# Refining a nanobody against a Hymenobacter core-binding domain protein

The target is a core-binding (CB) domain-containing protein from Hymenobacter, possibly a single domain of it. Its binding site combines helical surface with loops and the end of the chain.

Target sequence: MLHTAAFTTWMLNQGYPPKTPRAYLRDIERAVARTGVALEPISVANTNQLLHRIDNESLARTRKQISNDKSAVNCYHEFRTGLALPGYKRRGAQLAAAV

The binder is a 126-residue nanobody with three binding loops, CDR1 to CDR3.

Starting sequence: QVQLVESGGGLVQAGDSLRLSCAASGRTSSINAMAWFRQAPGKEREFVAAINWYIDDTYYADSVRGRFTISKDNAKNTVNLRMNSLKSEDTAIYYCAAATRAITEERLGPGYFDYWGQGTQVTVSS

The predicted pose of the binder on its target:
């Protein structure tokens, strides 16, 4: 089960726009339901499996939809583990909390 | 910049309890985890206990599991360490540390913590 309230609070404290946490959670929940790949318990293996399944949806989904889902999943992984997976860069966040 | 100030250290007898507190100030919204480390004379600084800030996961060194309890008060930006059943081996300077990223059971080394307090002495006499 996703840590939805904690993820929301963390994202706001990281400088993400106010509506972004809800949009990311929606994207993650739909991706989990669509692929059948659980993101919790969190692990590099589970996250990479979900990301791989999302990448393989190119016949059914636009490149932008795939990119949005991957950004949401990677953001949640960073929230949970403190690590950005290789190749991930934050989108939409202004890191105002970082001095 | 985050500043950490420990309190609650002192001299106690073996078997006693003691409570350490750590107050964070400055850019505290950047804190994602807090921890206690300790360093005895002639030894390396070692992990004691940690807590993630948003999801309440806790981690303990094997040597303190069951005796020490880490807790937090997010509203006051504090972390506490309640130390029960103290032993002479617990004698050390205890340091509060804070991380700007979440921690996991594989990432509890001092290098994962960005801010450090000055330390508070705990001495347990037999």
């Amino acid at each position: 089960m996703l840590h939805t309230a904690a993820f929301t609070t963390w994202m706001l404290n990281q400088g993400y726009p106010p509506k972004t946490p809800r949009a990311y959670l929606r994207d993650i929940e739909r991706a989990v339901a669509r692929t059948g790949v659980a993101l919790e318990p969190i692990s590099v293996a589970n996250t990479n499996q979900l990301l791989h399944r999302i990448d393989n949806e190119s016949l059914a989904r636009t490149r932008k939809q795939i990119s949005n889902d991957k950004s949401a999943v990677n953001c949640y992984h960073e929230f949970r583990t403190g690590l950005a997976l290789p190749g991930y860069k934050r989108r939409g966040a202004q890191l105002a909390a970082a001095v | 910049q985050v500043q950490l100030v420990e309190s609650g250290g002192g001299l106690v007898q073996a078997g006693d309890s003691l409570r350490l507190s750590c107050a964070a100030s400055g850019r505290t919204s950047s804190i994602n985890a807090m921890a206690w480390f300790r360093q005895a004379p002639g030894k390396e600084r070692e992990f004691v206990a940690a807590i993630n800030w948003y999801i309440d996961d806790t981690y303990y060194a094997d040597s303190v599991r069951g005796r020490f309890t880490i807790s937090k008060d997010n509203a006051k930006n504090t972390v506490n360490l309640r130390m029960n059943s103290l032993k002479s081996e617990d004698t050390a300077i205890y340091y509060c540390a804070a991380a700007t990223r979440a921690i996991t059971e594989e990432r509890l080394g001092p290098g994962y913590f960005d801010y450090w307090g000055q330390g508070t002495q705990v001495t347990v006499s037999s």

Numbering is sequential along each chain and follows no antibody scheme. The target's site includes T9, W10, N13, F79, R80 and T81 in helices, and H3, G82 and V99 in loops. All structures and binding changes described here are computed predictions, unconfirmed by measurement. Each design is built on, and compared with, the best design so far.

## 1. Position 55

Mutating I to V at position 55 is predicted to enhance binding. In CDR2, isoleucine rests against target H3 and R80, whereas valine keeps only H3. Binder N32 also gains a hydrogen bond to target W10, so the shorter side chain may let the loops settle better. The mutation is kept.

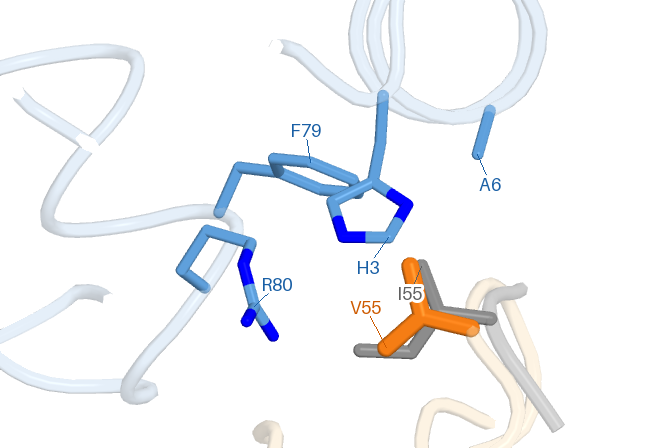
I to V at position 55, with the old side chain gray, the new one orange, and target H3, F79 and R80 blue. The close-ups each come from a single predicted structure, whose polar contacts are dashed; the text goes by what most predictions agree on, which may be fewer bonds.

## 2. Positions 54 and 102

Combining Y to F at position 54 with A to R at position 102 is predicted to be highly unfavorable for binding. Binder Y54 lies against target T9, W10 and F79 and hydrogen-bonds to N13, while binder A102 meets target T81. The variant cannot be placed reliably, perhaps because the tyrosine hydroxyl is missing or arginine is too bulky.

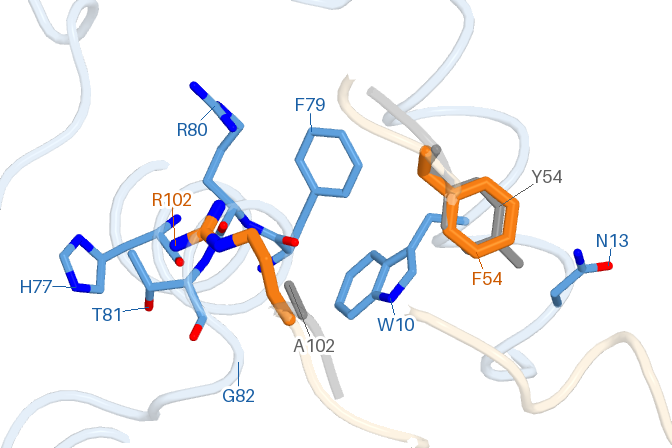
Y to F at position 54 and A to R at position 102, overlaid on the earlier pose near target W10, N13 and T81.

## 3. Positions 32 and 56

N to S at position 32 and D to G at position 56 make the binder stickier toward the target, as modelled. Serine only grazes target W10, giving up asparagine's hydrogen bond, and position 56 has no stable contact before or after. The contacts do not explain the gain. Both mutations are carried forward.

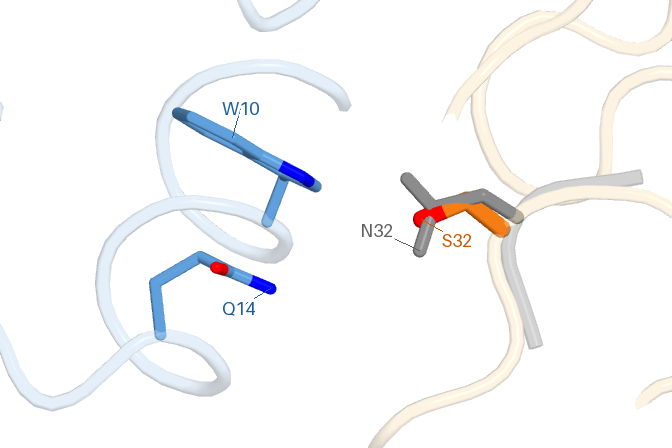
N to S at position 32, beside target W10 and Q14.

## 4. Positions 54 and 104

The variant with Y to G at position 54 and T to D at position 104 shows greatly reduced predicted binding. No dependable complex emerges. Glycine removes the ring covering target T9, W10 and F79, and aspartate puts a charge where threonine meets target T81. Either could be responsible.

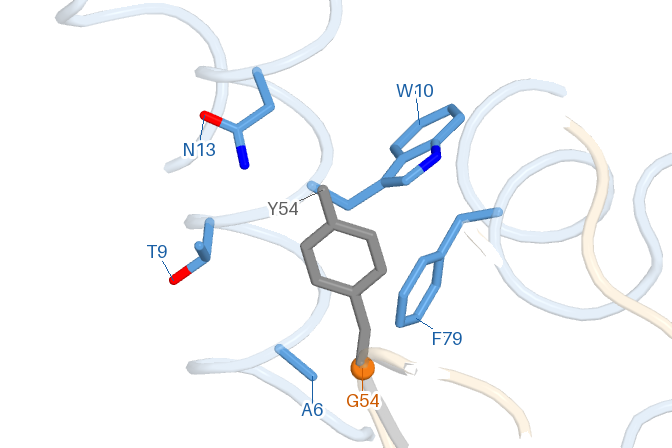
Y to G at position 54, overlaid on the earlier pose near target T9, W10 and F79.

## 5. Positions 29 and 54

For predicted binding, S to N at position 29 with Y to L at position 54 is very harmful. Both original residues touch target N13, and the variant's placement is uncertain. Leucine is hydrophobic but lacks tyrosine's flat ring and hydroxyl, which this patch may require.

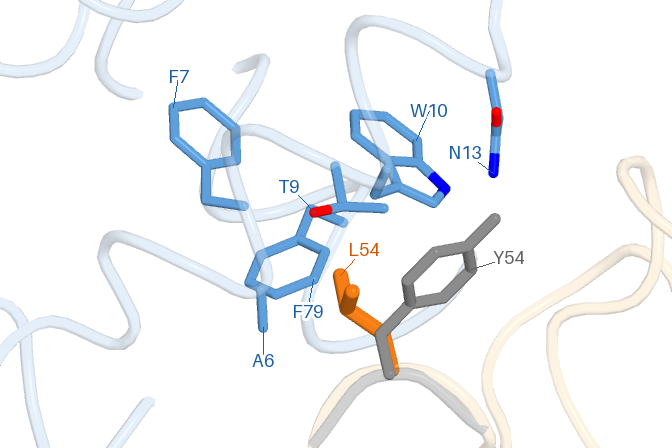
Y to L at position 54, overlaid on the earlier pose near target W10, N13 and F79.

## 6. Position 101

Mutating R to V at position 101 is predicted to reduce binding sharply. Valine still meets target G82, as arginine does, but binder Y54 loses contact with target F79. A short, branched residue here may shift CDR3 and alter how the whole binder sits.

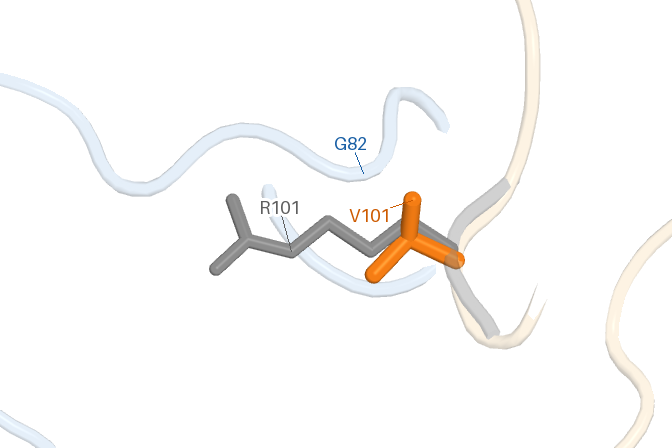
R to V at position 101, beside target G82.

## 7. Positions 101, 107 and 115

Together, R to K at position 101, R to S at position 107 and Y to R at position 115 are roughly neutral for predicted binding. Lysine preserves contact with target G82, but serine loses arginine's hydrogen bond to the target T81 backbone and its packing against L83. Target V99 gains a backbone hydrogen bond from binder R115 and packing from binder V2, T100, D114 and R115. Gains and losses may cancel, and the design is not adopted.

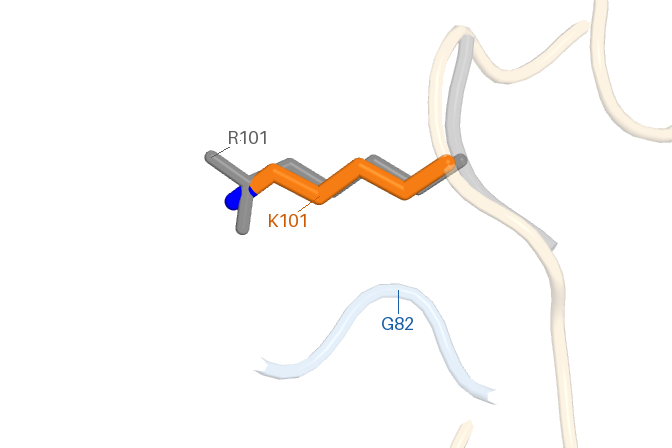
R to K at position 101, beside target G82.

## 8. Positions 29 and 101

S to Y at position 29 and R to Y at position 101 leave the binder far less sticky in the prediction. The original residues touch target N13 and G82, respectively, and the variant has no clear bound position. One or both rings may be too broad to fit.

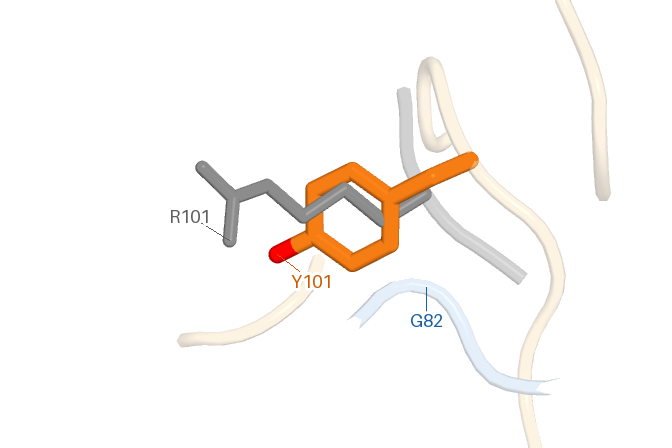
R to Y at position 101, beside target G82.

## 9. Positions 32 and 111

The variant with S to Y at position 32 and G to S at position 111 shows much weaker computed binding. It cannot be docked with confidence. Tyrosine may crowd target W10, which serine only brushes. Binder G111 has no lasting target contact, but replacing it could restrict CDR3.

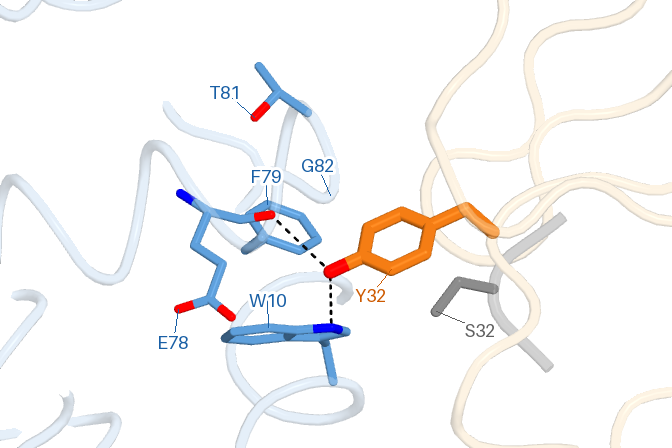
S to Y at position 32, near target W10, F79 and T81.

## 10. Positions 27, 54 and 103

For predicted binding, R to Y at position 27, Y to E at position 54 and I to L at position 103 are jointly very damaging. Binder R27 has no stable contact at this stage, and binder I103 only skims target R80. The variant lacks a reliable pose, plausibly because glutamate brings charge against target W10 and F79, although that mutation is not isolated.

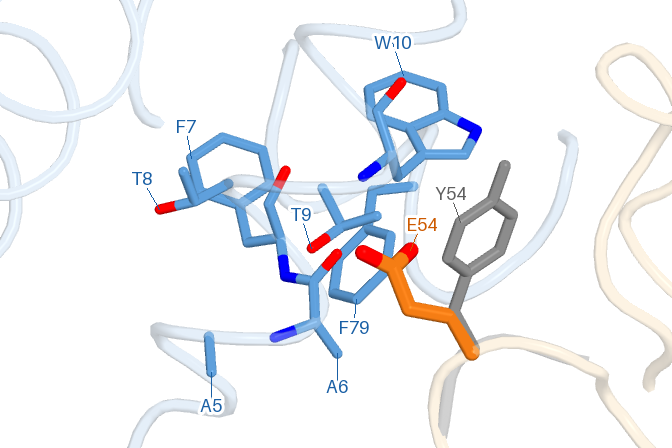
Y to E at position 54, overlaid on the earlier pose near target T9, W10 and F79.

## 11. Positions 29, 101 and 115

Mutating S to I at position 29, R to K at position 101 and Y to R at position 115 is predicted to enhance binding. Isoleucine and lysine maintain the contacts with target N13 and G82, respectively. Binder R115 now brushes target V99, and binder D114 gains packing against it. Unlike design 7, this design has I29 and retains R107, and either difference may matter. All three mutations are kept.

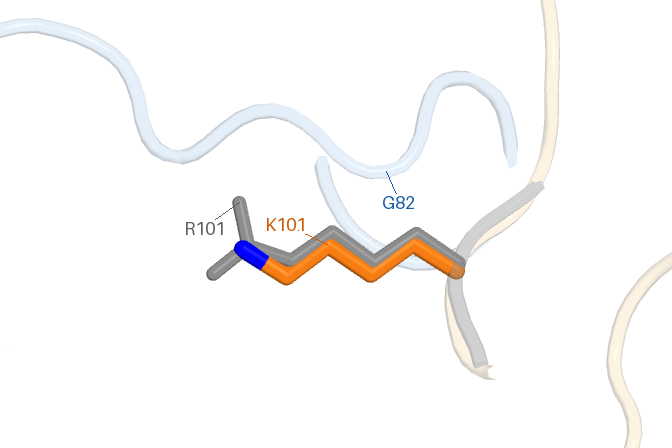
R to K at position 101, next to target G82.

## 12. Position 55

V to G at position 55 is predicted to be strongly unfavorable. Valine by now rests against target H3 and F79, whereas the glycine variant has no convincing bound arrangement. Taken with design 1, this suggests a space that needs hydrophobic filling and fits valine better than isoleucine.

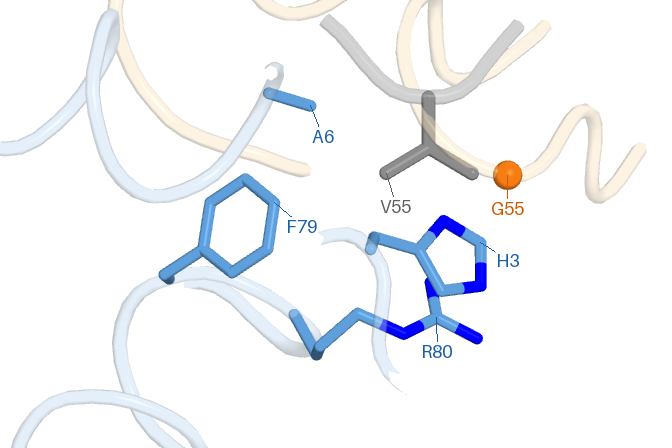
V to G at position 55, near target H3 and F79.

## 13. Positions 32, 107 and 114

S to D at position 32, R to L at position 107 and D to S at position 114 are expected to make the binder less sticky. Binder D32 gains a hydrogen bond to target W10, while leucine trades arginine's bond to the target T81 backbone for packing against L83. Binder S114 loses target V99, and binder Y54 loses target F79. These losses seem to outweigh the gains.

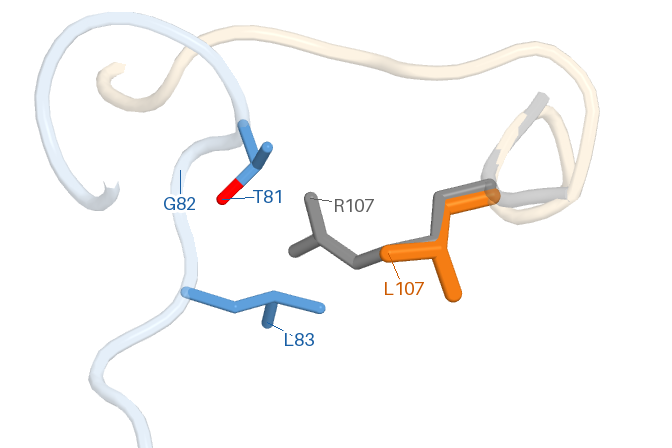
R to L at position 107, near target T81, G82 and L83.

## 14. Positions 30, 103 and 107

The variant with S to T at position 30, I to P at position 103 and R to A at position 107 shows reduced predicted binding. Threonine adds faint contact with target A98 and V99, and proline grazes target R80 but no longer T81. Alanine forfeits the hydrogen bond to the target T81 backbone, and binder D114 leaves target V99. Both losses may contribute.

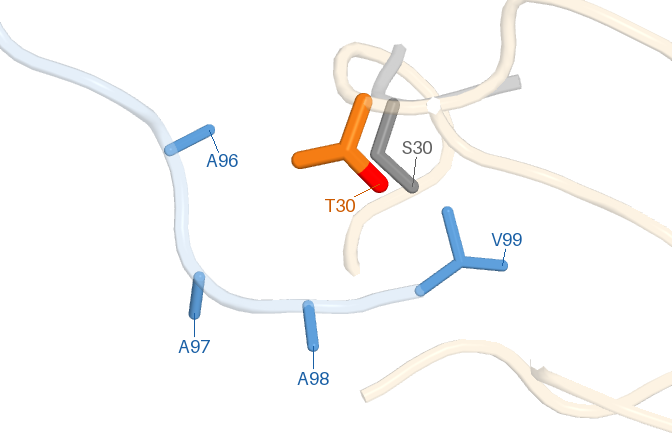
S to T at position 30, near target A98 and V99.

## 15. Positions 54, 57 and 107

For computed binding, Y to I at position 54, D to A at position 57 and R to E at position 107 are severely harmful together. No trustworthy pose remains. The binder gives up its ring against target W10, its salt bridge to target R80 and the arginine bonded to target T81, so the cause cannot be singled out.

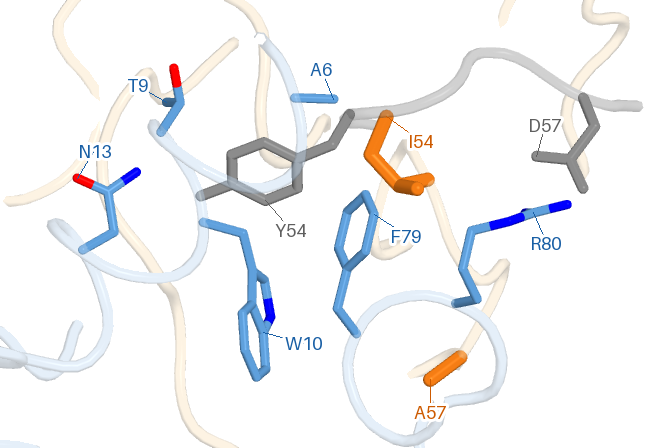
Y to I at position 54 and D to A at position 57, near target W10, N13 and R80.

## 16. Positions 27 and 54

Mutating R to Q at position 27 and Y to N at position 54 is predicted to weaken binding greatly. The variant's placement is unreliable. Binder R27 only brushes target A97 and A98, so the likelier cause is asparagine, which can hydrogen-bond but cannot cover target T9, W10 and F79 as a ring does.

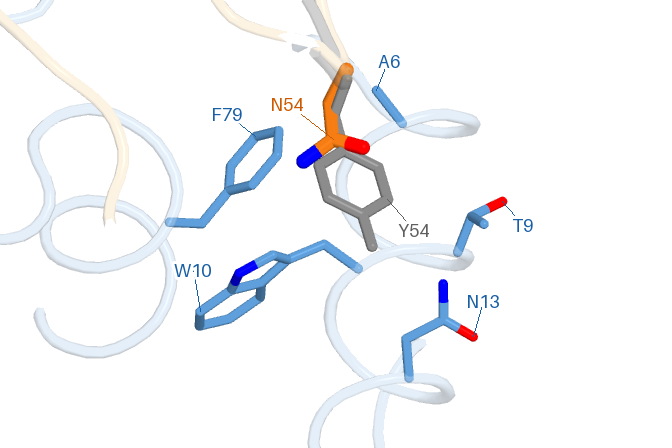
Y to N at position 54, overlaid on the earlier pose near target T9, W10 and N13.

## 17. Position 32

S to L at position 32 is highly unfavorable for predicted binding. Serine lightly touches target W10, and leucine leaves no well-defined complex. This single mutation suggests that room here is limited, consistent with the tyrosine in design 9.

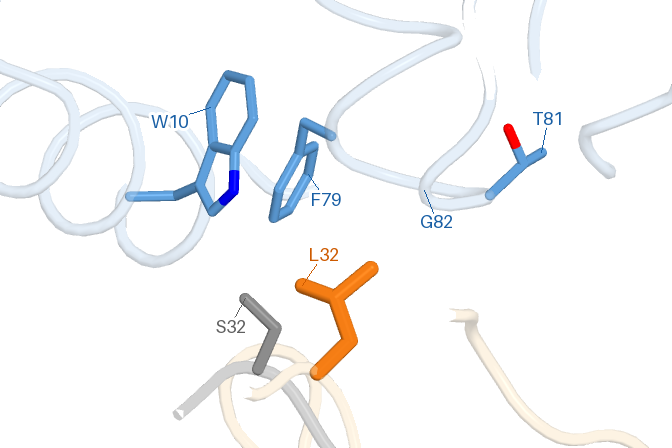
S to L at position 32, near target W10, F79 and G82.

## 18. Positions 29, 30 and 32

I to T at position 29, S to A at position 30 and S to T at position 32 render the modelled binder less sticky. Binder T29 still meets target N13, binder A30 newly grazes target V99, and binder T32 brushes target Q14 as well as W10. Binder Y54 again loses target F79, which may explain the decline.

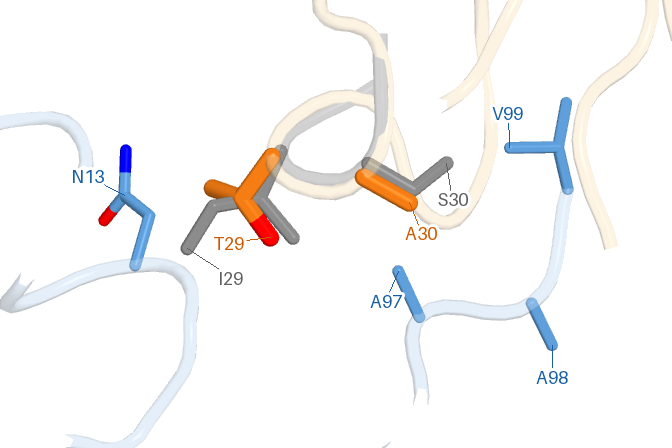
I to T at position 29 and S to A at position 30, near target N13 and V99.

## 19. Position 30

The variant with S to G at position 30 shows essentially unchanged predicted binding. Serine has no persistent contact and glycine only skims target A97 and V99, suggesting a peripheral position. The mutation is not retained.

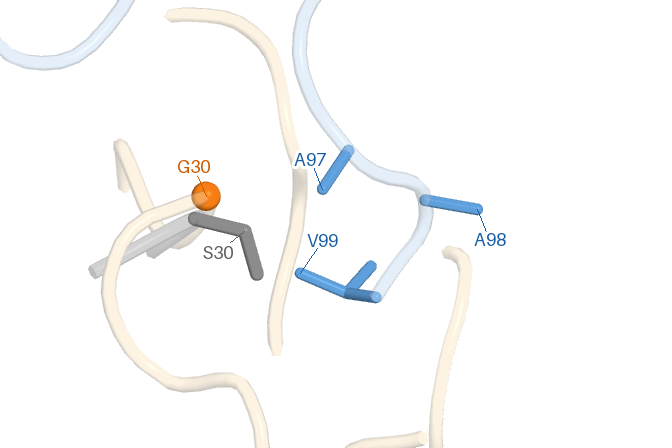
S to G at position 30, near target A97, A98 and V99.

## What the predictions favor

The best design overall is design 11, which differs from the start by I29, S32, V55, G56, K101 and R115. Its predicted binding is far better than that of the starting nanobody, and its interface is modelled with moderate confidence.

Final sequence: QVQLVESGGGLVQAGDSLRLSCAASGRTISISAMAWFRQAPGKEREFVAAINWYVGDTYYADSVRGRFTISKDNAKNTVNLRMNSLKSEDTAIYYCAAATKAITEERLGPGYFDRWGQGTQVTVSS

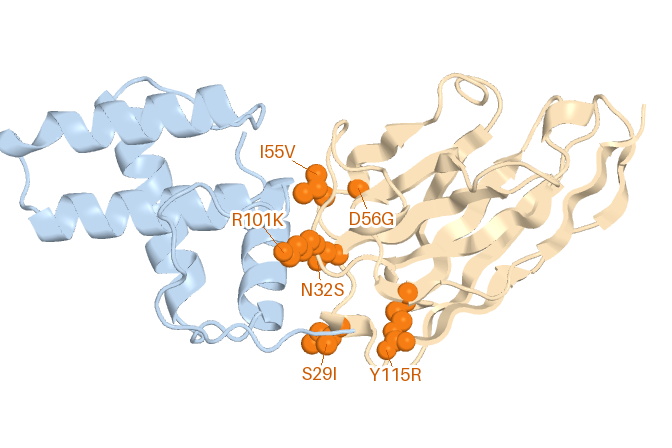
The final complex, with the target pale blue, the binder pale orange and side chains that differ from the start as orange spheres.

The predictions favor a CDR2 with tyrosine at position 54, covering target T9, W10 and F79 and hydrogen-bonding to N13. Every design replacing it fares far worse, although each carries other mutations too. Beside it, a compact hydrophobic valine at 55 suits target H3 and F79, and aspartate at 57 pairs with target R80.

In CDR3, they favor a long, basic residue at 101 against target G82. Binder A102, T104 and R107 engage target T81, and binder D114 meets target V99, though none of these is tested alone. In CDR1, the favored combination places isoleucine at 29 against target N13 and a small serine at 32 near target W10.

The predictions argue against bulky residues at 32, glycine at 55, valine at 101, and mutations that remove binder Y54 or draw it away from target F79.